# Minibinder substitutions against a bacterial lipoyl-binding domain

The site on this bacterial lipoyl-binding domain-containing protein posed a mixed chemical problem. Lysines, an arginine and a glutamate lay beside valine, proline and tyrosine, so a binder had to accommodate both charged and nonpolar surfaces.

Target sequence: MTTVRGCNLPEDVFYLIEKHVWAKPVDGGSVRVGMTAVAAKLSGGKLAAVTIRKKNLGQPVAQGKSVATVESSKYVGPVVSPVSGTLLRGNDKLEADPNLAVTDPYGEGWIAEIQASAWDAEKGGLATGSDGIAKYQAKLEADGISCE

Starting 94-residue binder: RRLTRAERRRIREDLAGPDEAAEAVAERLAEEDASEPAFKVVLDDPDLLELILAVAARDPELRRRMLEGFERFMRAEPEYAEQTRRAMAALRRL

Folding the sequences together gives this model.
Amino acid sequence: MTTVRGCNLPEDVFYLIEKHVWAKPVDGGSVRVGMTAVAAKLSGGKLAAVTIRKKNLGQPVAQGKSVATVESSKYVGPVVSPVSGTLLRGNDKLEADPNLAVTDPYGEGWIAEIQASAWDAEKGGLATGSDGIAKYQAKLEADGISCE
Amino acid sequence: RRLTRAERRRIREDLAGPDEAAEAVAERLAEEDASEPAFKVVLDDPDLLELILAVAARDPELRRRMLEGFERFMRAEPEYAEQTRRAMAALRRL
Repeated sequence: MTTVRGCNLPEDVFYLIEKHVWAKPVDGGSVRVGMTAVAAKLSGGKLAAVTIRKKNLGQPVAQGKSVATVESSKYVGPVVSPVSGTLLRGNDKLEADPNLAVTDPYGEGWIAEIQASAWDAEKGGLATGSDGIAKYQAKLEADGISCE
Repeated sequence: RRLTRAERRRIREDLAGPDEAAEAVAERLAEEDASEPAFKVVLDDPDLLELILAVAARDPELRRRMLEGFERFMRAEPEYAEQTRRAMAALRRL
């Protein structure tokens, strides 16, 4: 688990860095999506709710379009999809415990599952591995963001 | 510590961009189970509120549901009553 400026940024997911979201293929051909530890910090580190965008369930969403909304005392706004595809479902555990998205953002705190329509074409535009972490570090430095 | 106006704008721009944020937040505030913190953040962020009003101006059903949400919020949080009444008045004038 790589830590950059106090933010956990694993090498084994694909980042849409500018939106602070991650994608990870899972068994069955779908892609799980969540917010990064950076997004959790920017939202204030404690969430009142994470709610799937109900109108998009079962519908195609384009890369960059909202799949969920995050609510905290510091921030309210969307989580956008790092990939294009059909919005299959949200994570029901977040209904009872939205702070899973803060405490385990890359595991149990996943937010949405997408049937990706263009994964092979889109994954090259996402940042991953050690090179991806270096790019994310540059973004954090440029924006003055720290999780410490 | 309270976020500054510039910090709130930067976070909103980083996480979604202003148009996507406004549409998503307006739709969320129109839901019956939107959280009290969500209303507080919107009422404390005049730039976001203006964007949300523009969304509501083109969607009368959304506008109506948002008014119901602000009314519920005002009953729960009387300390926000003046800010909430101003936001509701702006919505009604659309």

All structures were computed, and each change in binding was judged from a prediction rather than an experiment. Each variant was built on the current lead, initially the starting binder, and compared with it. Substituted residues belong to the binder, and the partners they contact belong to the target.

## Glu20 to Ile, Glu31 to Ala

This variant was predicted to be strongly deleterious and could not be placed reliably. Both loop glutamates had formed salt bridges, Glu20 with Arg53 and Lys65, and Glu31 with Lys54. Nonpolar replacements presumably left those charges unpaired.

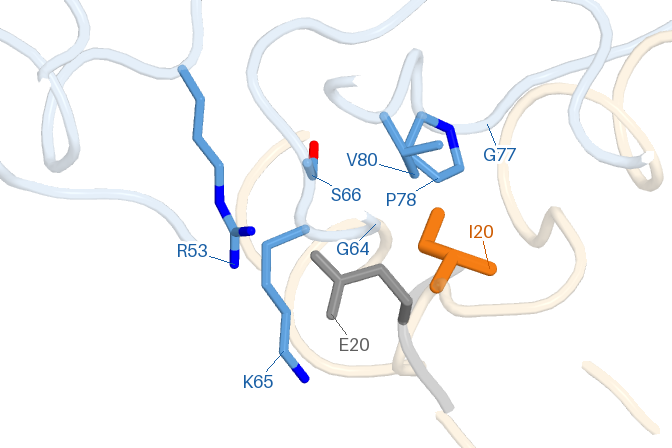
Glu20 to Ile, laid onto the earlier pose near target Arg53 and Lys65, with the old side chain gray, the new one orange and target residues blue. Only one of the repeated predictions is pictured each time, with dashes for its possible hydrogen bonds; the text follows the consensus of the predictions, so the two can differ.

## Leu15 to Met, Glu20 to Tyr, Arg28 to His

The prediction put these far behind, with no dependable pose. Leu15, in helix 1, had rested against His20 and Tyr75. Arg28, in helix 2, had hydrogen-bonded to Thr51 and paired with Glu71. Losing charge at both 20 and 28 was a plausible cause.

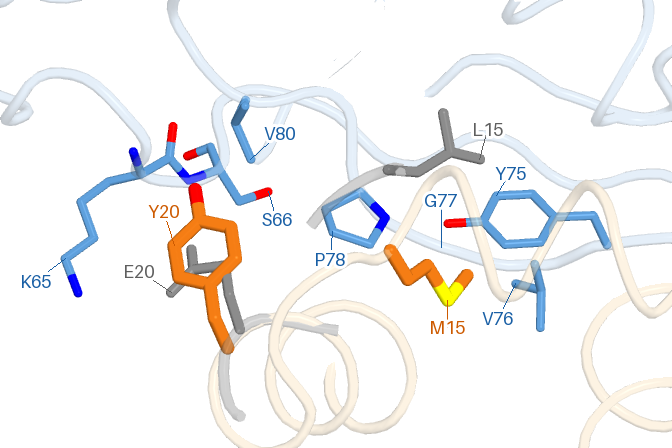
Glu20 to Tyr and Leu15 to Met, laid onto the earlier pose near target Lys65, Ser66 and Tyr75.

## Arg10 to Asn, Ala16 to Leu

This helix 1 pair was predicted to weaken binding. Asn10 lost arginine's faint contact with Asp143, while Leu16 kept alanine's packing on Pro78 and added Val80. The contacts did not clearly explain the decline.

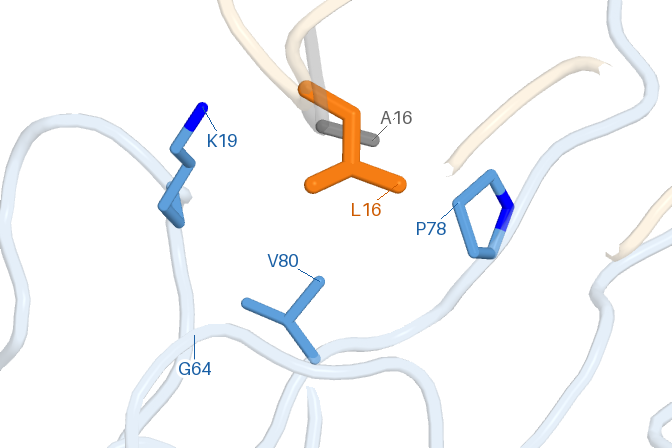
Ala16 to Leu, beside target Pro78 and Val80.

## Arg1 to Lys, Glu13 to Asp

The variant came out ahead in the prediction and became the current lead. Both substitutions preserved charge. Terminal residue 1 still grazed Lys74, and residue 13 in helix 1 still grazed Lys19. Binder Leu15 gained packing on Leu42, but other contacts were lost, leaving the cause unclear.

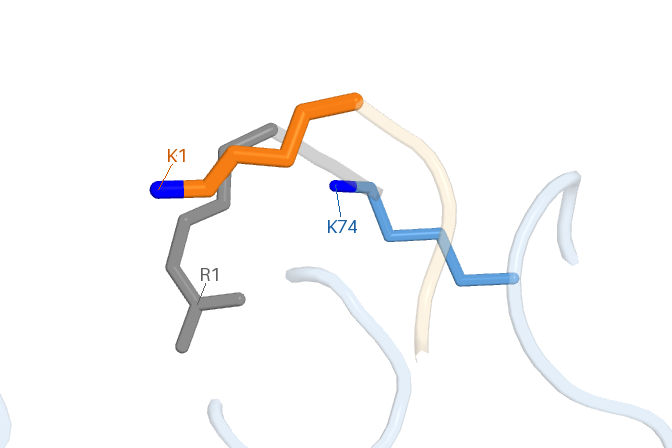
Arg1 to Lys, near target Lys74.

## Glu20 to Gln, Arg28 to His

By the model, this variant was much less likely to bind. Gln20 hydrogen-bonded to the backbone of Gly64 and Ser66, and His28 to Arg53 and Glu71. The salt bridges at both positions disappeared, suggesting that neutral hydrogen bonds were poor replacements.

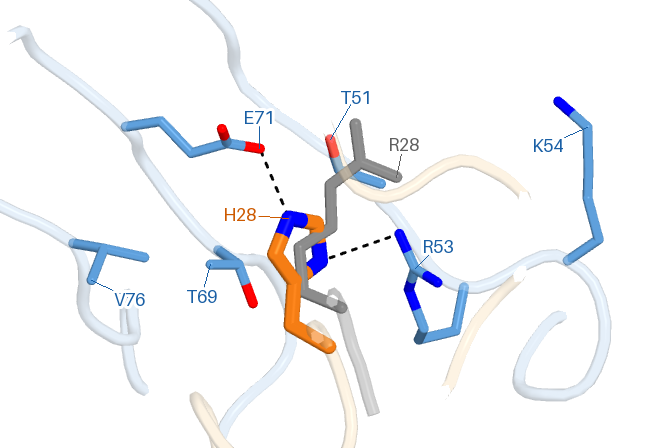
Arg28 to His, among target Thr51, Arg53 and Glu71.

## Glu20 to Gln, Glu31 to Thr

A strongly deleterious effect was predicted. Gln20 again exchanged salt bridges for backbone hydrogen bonds, and Thr31 lost hold of Lys54. With binder Arg28 retained, the result pointed toward a need for acidic partners along this basic patch.

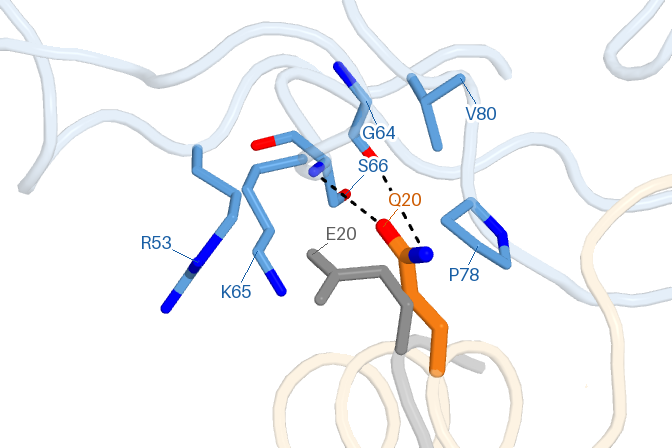
Glu20 to Gln, near target Arg53, Gly64, Lys65 and Ser66.

## Asp14 to Glu, Ala16 to Glu

These helix 1 substitutions fell far behind in the prediction. Asp14 already lay near the like-charged Asp143, and the longer Glu14 pressed against it. Glu16 stayed on Pro78, trading a backbone hydrogen bond with Lys19 for a bond to Tyr75. Repulsion, or a charge against proline's nonpolar ring, may have outweighed that bond.

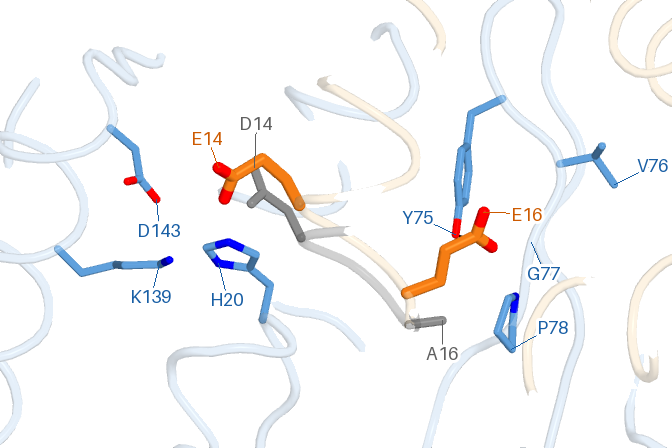
Asp14 to Glu and Ala16 to Glu, near target Tyr75, Pro78 and Asp143.

## Leu3 to Gln, Ala24 to Gly

The pair was predicted to be beneficial and was carried forward. Gln3, near the N-terminus, only brushed Leu42 and Lys74, where leucine had packed on Lys74. Gly24, in helix 2, gave up packing on Pro78. A backbone hydrogen bond to Lys19 moved from binder Ala16 to Asp13. None of this readily explained the gain.

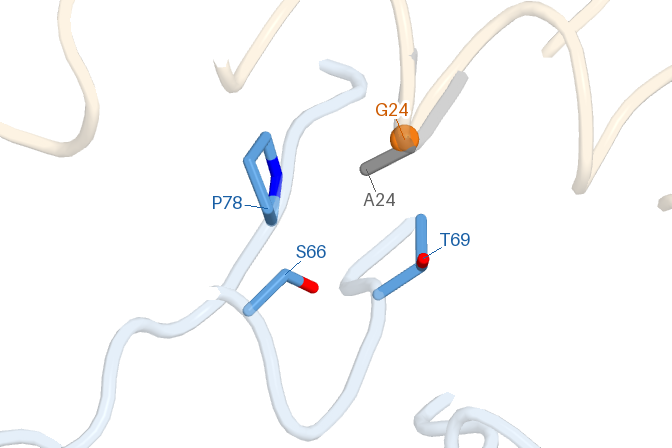
Ala24 to Gly, near target Thr69 and Pro78.

## Leu15 to Glu, Arg28 to Tyr

Predicted binding weakened sharply, and no reliable pose emerged. Leu15 had nestled among His20, Ala39, Leu42 and Tyr75, a largely nonpolar setting probably ill suited to a carboxylate. Tyr28 also lacked the charge to pair with Glu71.

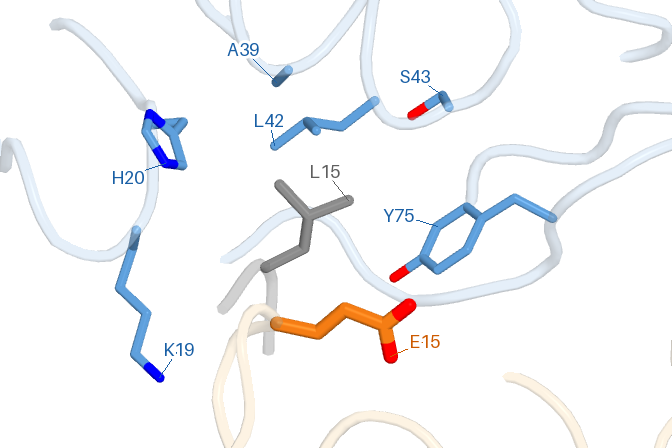
Leu15 to Glu, laid onto the earlier pose among target His20, Ala39, Leu42 and Tyr75.

## Asp14 to Arg, Glu20 to Asp

This variant came out far behind in the prediction. Arg14 removed the like-charge pairing with Asp143 but made only glancing contacts. Asp20 kept its negative charge yet lost the bridges to Arg53 and Lys65, suggesting that glutamate's extra reach mattered too.

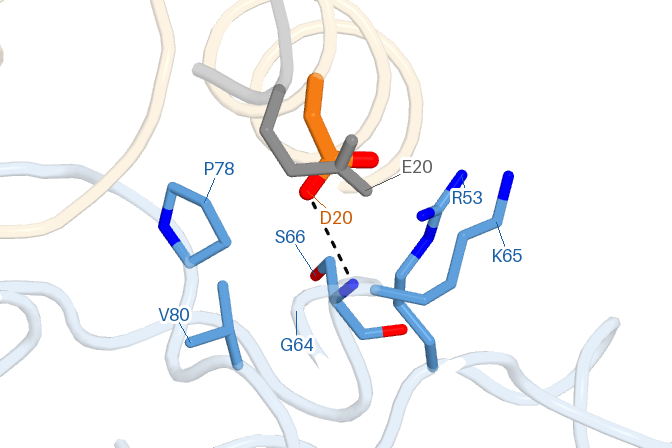
Glu20 to Asp, near target Arg53, Lys65 and Ser66.

## Glu20 to Gln, Glu31 to Arg, Ala34 to His

The model made binding far less likely for these loop substitutions and found no trustworthy pose. Ala34 had only skimmed Glu71. The likelier problems were the neutralized residue 20 and a positive charge at 31, which had paired with Lys54.

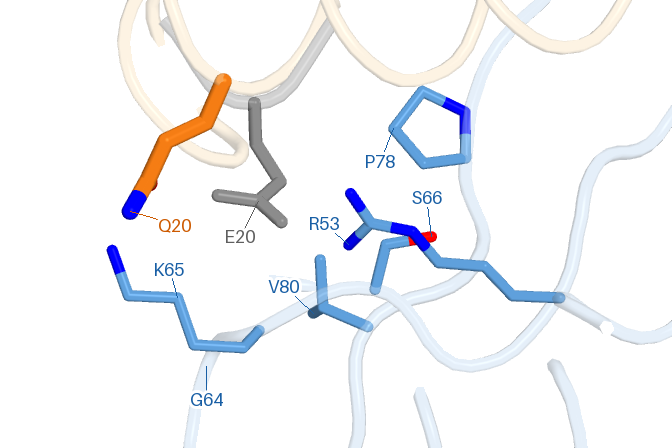
Glu20 to Gln, laid onto the earlier pose near target Arg53 and Lys65.

## Lys1 to Arg, Leu15 to Ala, Met66 to Leu

Together these were predicted to be highly deleterious. Residue 1 lost only a faint contact with Lys74, and residue 66, in helix 5, had no lasting contact in either form. Ala15 lost all of leucine's packing, making its short side chain the main suspect.

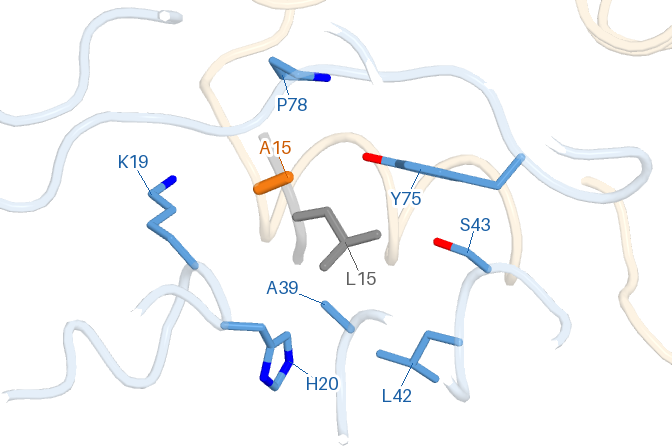
Leu15 to Ala, among target His20, Ala39, Leu42 and Tyr75.

## Arg28 to Glu, Ala34 to Arg, Ser35 to Met

The variant trailed far behind in the prediction, with its placement uncertain. All three original residues had touched Glu71. Glu28 would set like charges together, and Met35, in the loop, lacked serine's hydrogen-bonding hydroxyl. Arg34 did not rescue the combination.

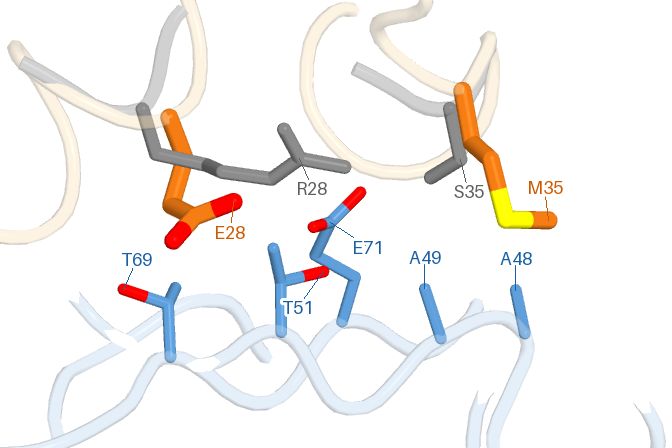
Arg28 to Glu and Ser35 to Met, laid onto the earlier pose near target Thr51 and Glu71.

## Ala21 to Met, Val41 to Phe, Leu48 to Trp

These were predicted to weaken binding greatly, leaving no credible pose. Val41, in helix 3, had lain against Lys74, Tyr75 and Val76. Ala21 (helix 2) had lightly touched Pro78, and Leu48 (helix 4) Val76. The larger side chains may have crowded this strand.

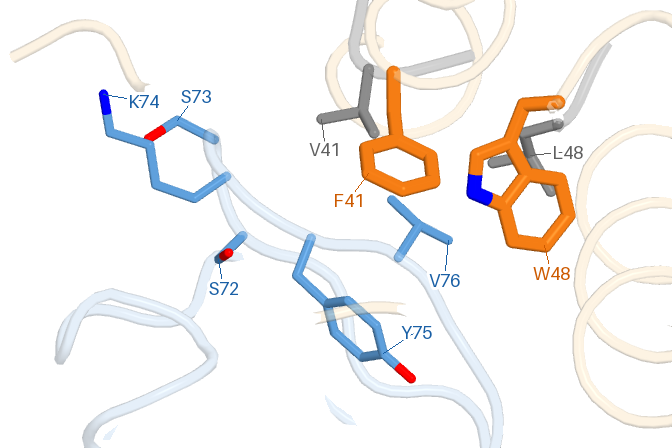
Val41 to Phe and Leu48 to Trp, near target Lys74, Tyr75 and Val76.

## Lys1 to Arg, Ala38 to Gly, Val42 to Ile

By the model, binding became much less likely. In helix 3, Gly38 lost most of alanine's packing on Glu71 and Val76, and Ile42 lost a slight contact with Val76. Arg1 no longer reached Lys74. Glycine may have both left a gap and loosened the helix.

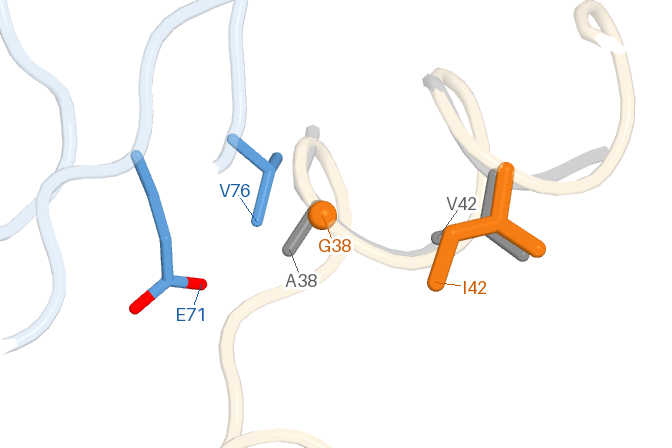
Ala38 to Gly and Val42 to Ile, beside target Glu71 and Val76.

## Asp14 to Arg, Ser35 to Asn, Pro46 to Glu

The prediction placed this variant far behind. Arg14 gained a hydrogen bond to the Asp143 backbone, but Asn35 lost both kinds of hydrogen bond to Glu71, backbone and side-chain, a possible cause. Residue 46, in helix 4, stayed off the interface.

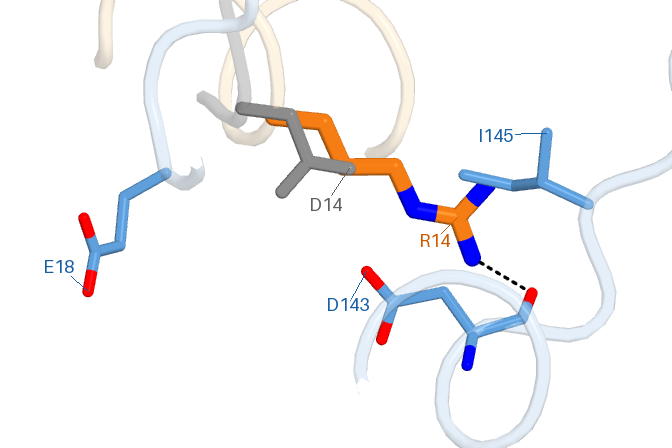
Asp14 to Arg, near target Glu18, Asp143 and Ile145.

## Lys1 to Arg, Gly24 to Ala, Leu48 to Ile

This combination was predicted to strengthen binding and became the current lead. Ala24 packed on Arg53, whereas glycine had only grazed Thr69, and Arg1 and Ile48 lost their faint contacts. The pose shifted, letting binder Arg2 hydrogen-bond through its backbone to Lys74, and Gln3 to the Ser73 backbone. Alanine may have steadied helix 2, though no substitution was isolated.

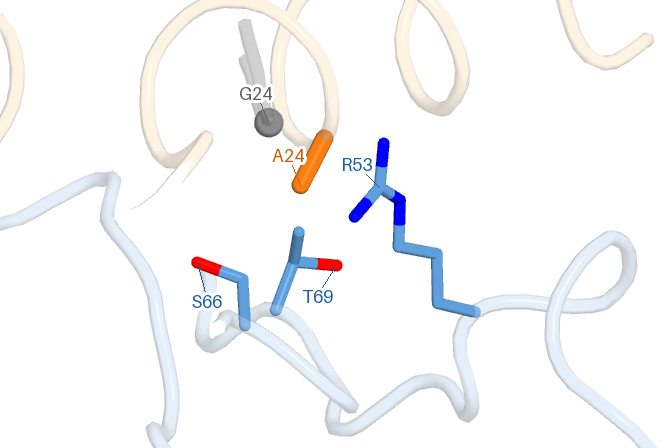
Gly24 to Ala, near target Arg53 and Thr69.

## Val25 to Thr, Arg28 to His

This helix 2 pair was predicted to be strongly deleterious, and the pose moved again. Thr25 gained a hydrogen bond to the Val76 backbone but stopped packing on Gly77. His28 lost Thr51 and reduced the Glu71 salt bridge to a hydrogen bond, again suggesting that arginine's length and charge mattered.

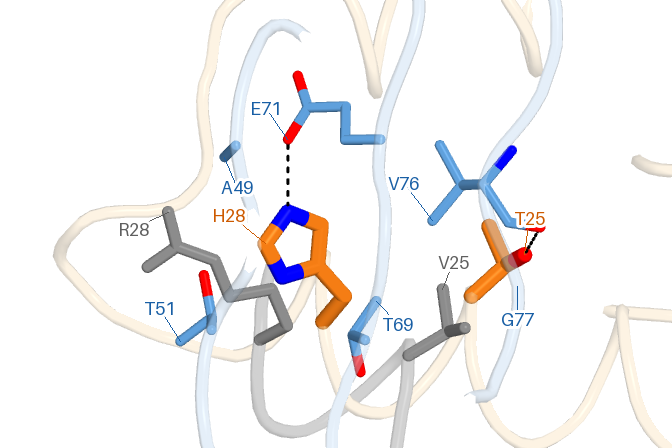
Arg28 to His and Val25 to Thr, near target Thr51, Glu71 and Val76.

## The resulting design

The best design was the variant that introduced Lys1 to Arg, Gly24 to Ala and Leu48 to Ile. It came out far ahead of the start in the prediction, with a confidently modelled interface. After the reversions at 1 and 24, it differed only by Leu3 to Gln, Glu13 to Asp and Leu48 to Ile.

Final sequence: RRQTRAERRRIRDDLAGPDEAAEAVAERLAEEDASEPAFKVVLDDPDILELILAVAARDPELRRRMLEGFERFMRAEPEYAEQTRRAMAALRRL

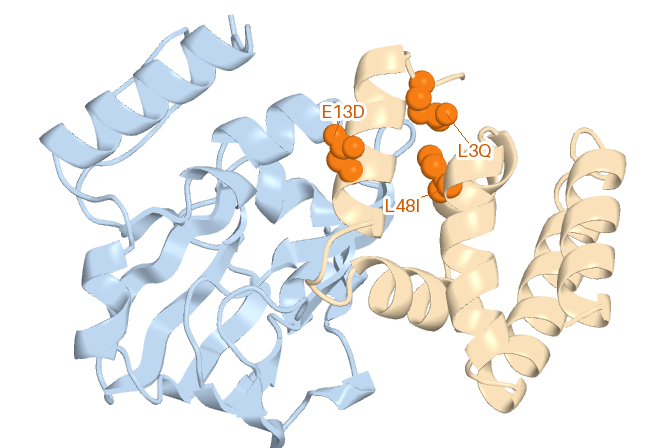
The final complex, with the target pale blue, the binder pale orange and side chains that differ from the start as orange spheres.

## What the predictions favored

Substitutions always came in groups, so preferences at single positions remained inferences. The predictions favored binder glutamates at 20, 27 and 31 facing the target's Arg53, Lys55, Lys54 and Lys65, with Arg28 and Ser35 holding target Glu71. Compact nonpolar residues at binder 21, 24, 25, 38 and 41 suited the surface around target Val76 and Pro78 and the neighboring Arg53.

In the final pose, binder Arg2, Gln3 and Glu7 engaged target Lys74, while Arg10, Ile11 and Asp14 met target Tyr75. Binder Asp19 paired with target Lys19. Keeping binder Leu15 was favored in earlier poses, although it was not among the final contacts.

The predictions argued against neutralizing or shortening binder Glu20, replacing Arg28 or Ser35, enlarging Ala16, stripping the methyl group from Ala38, and adding bulk against the target's Val76 strand.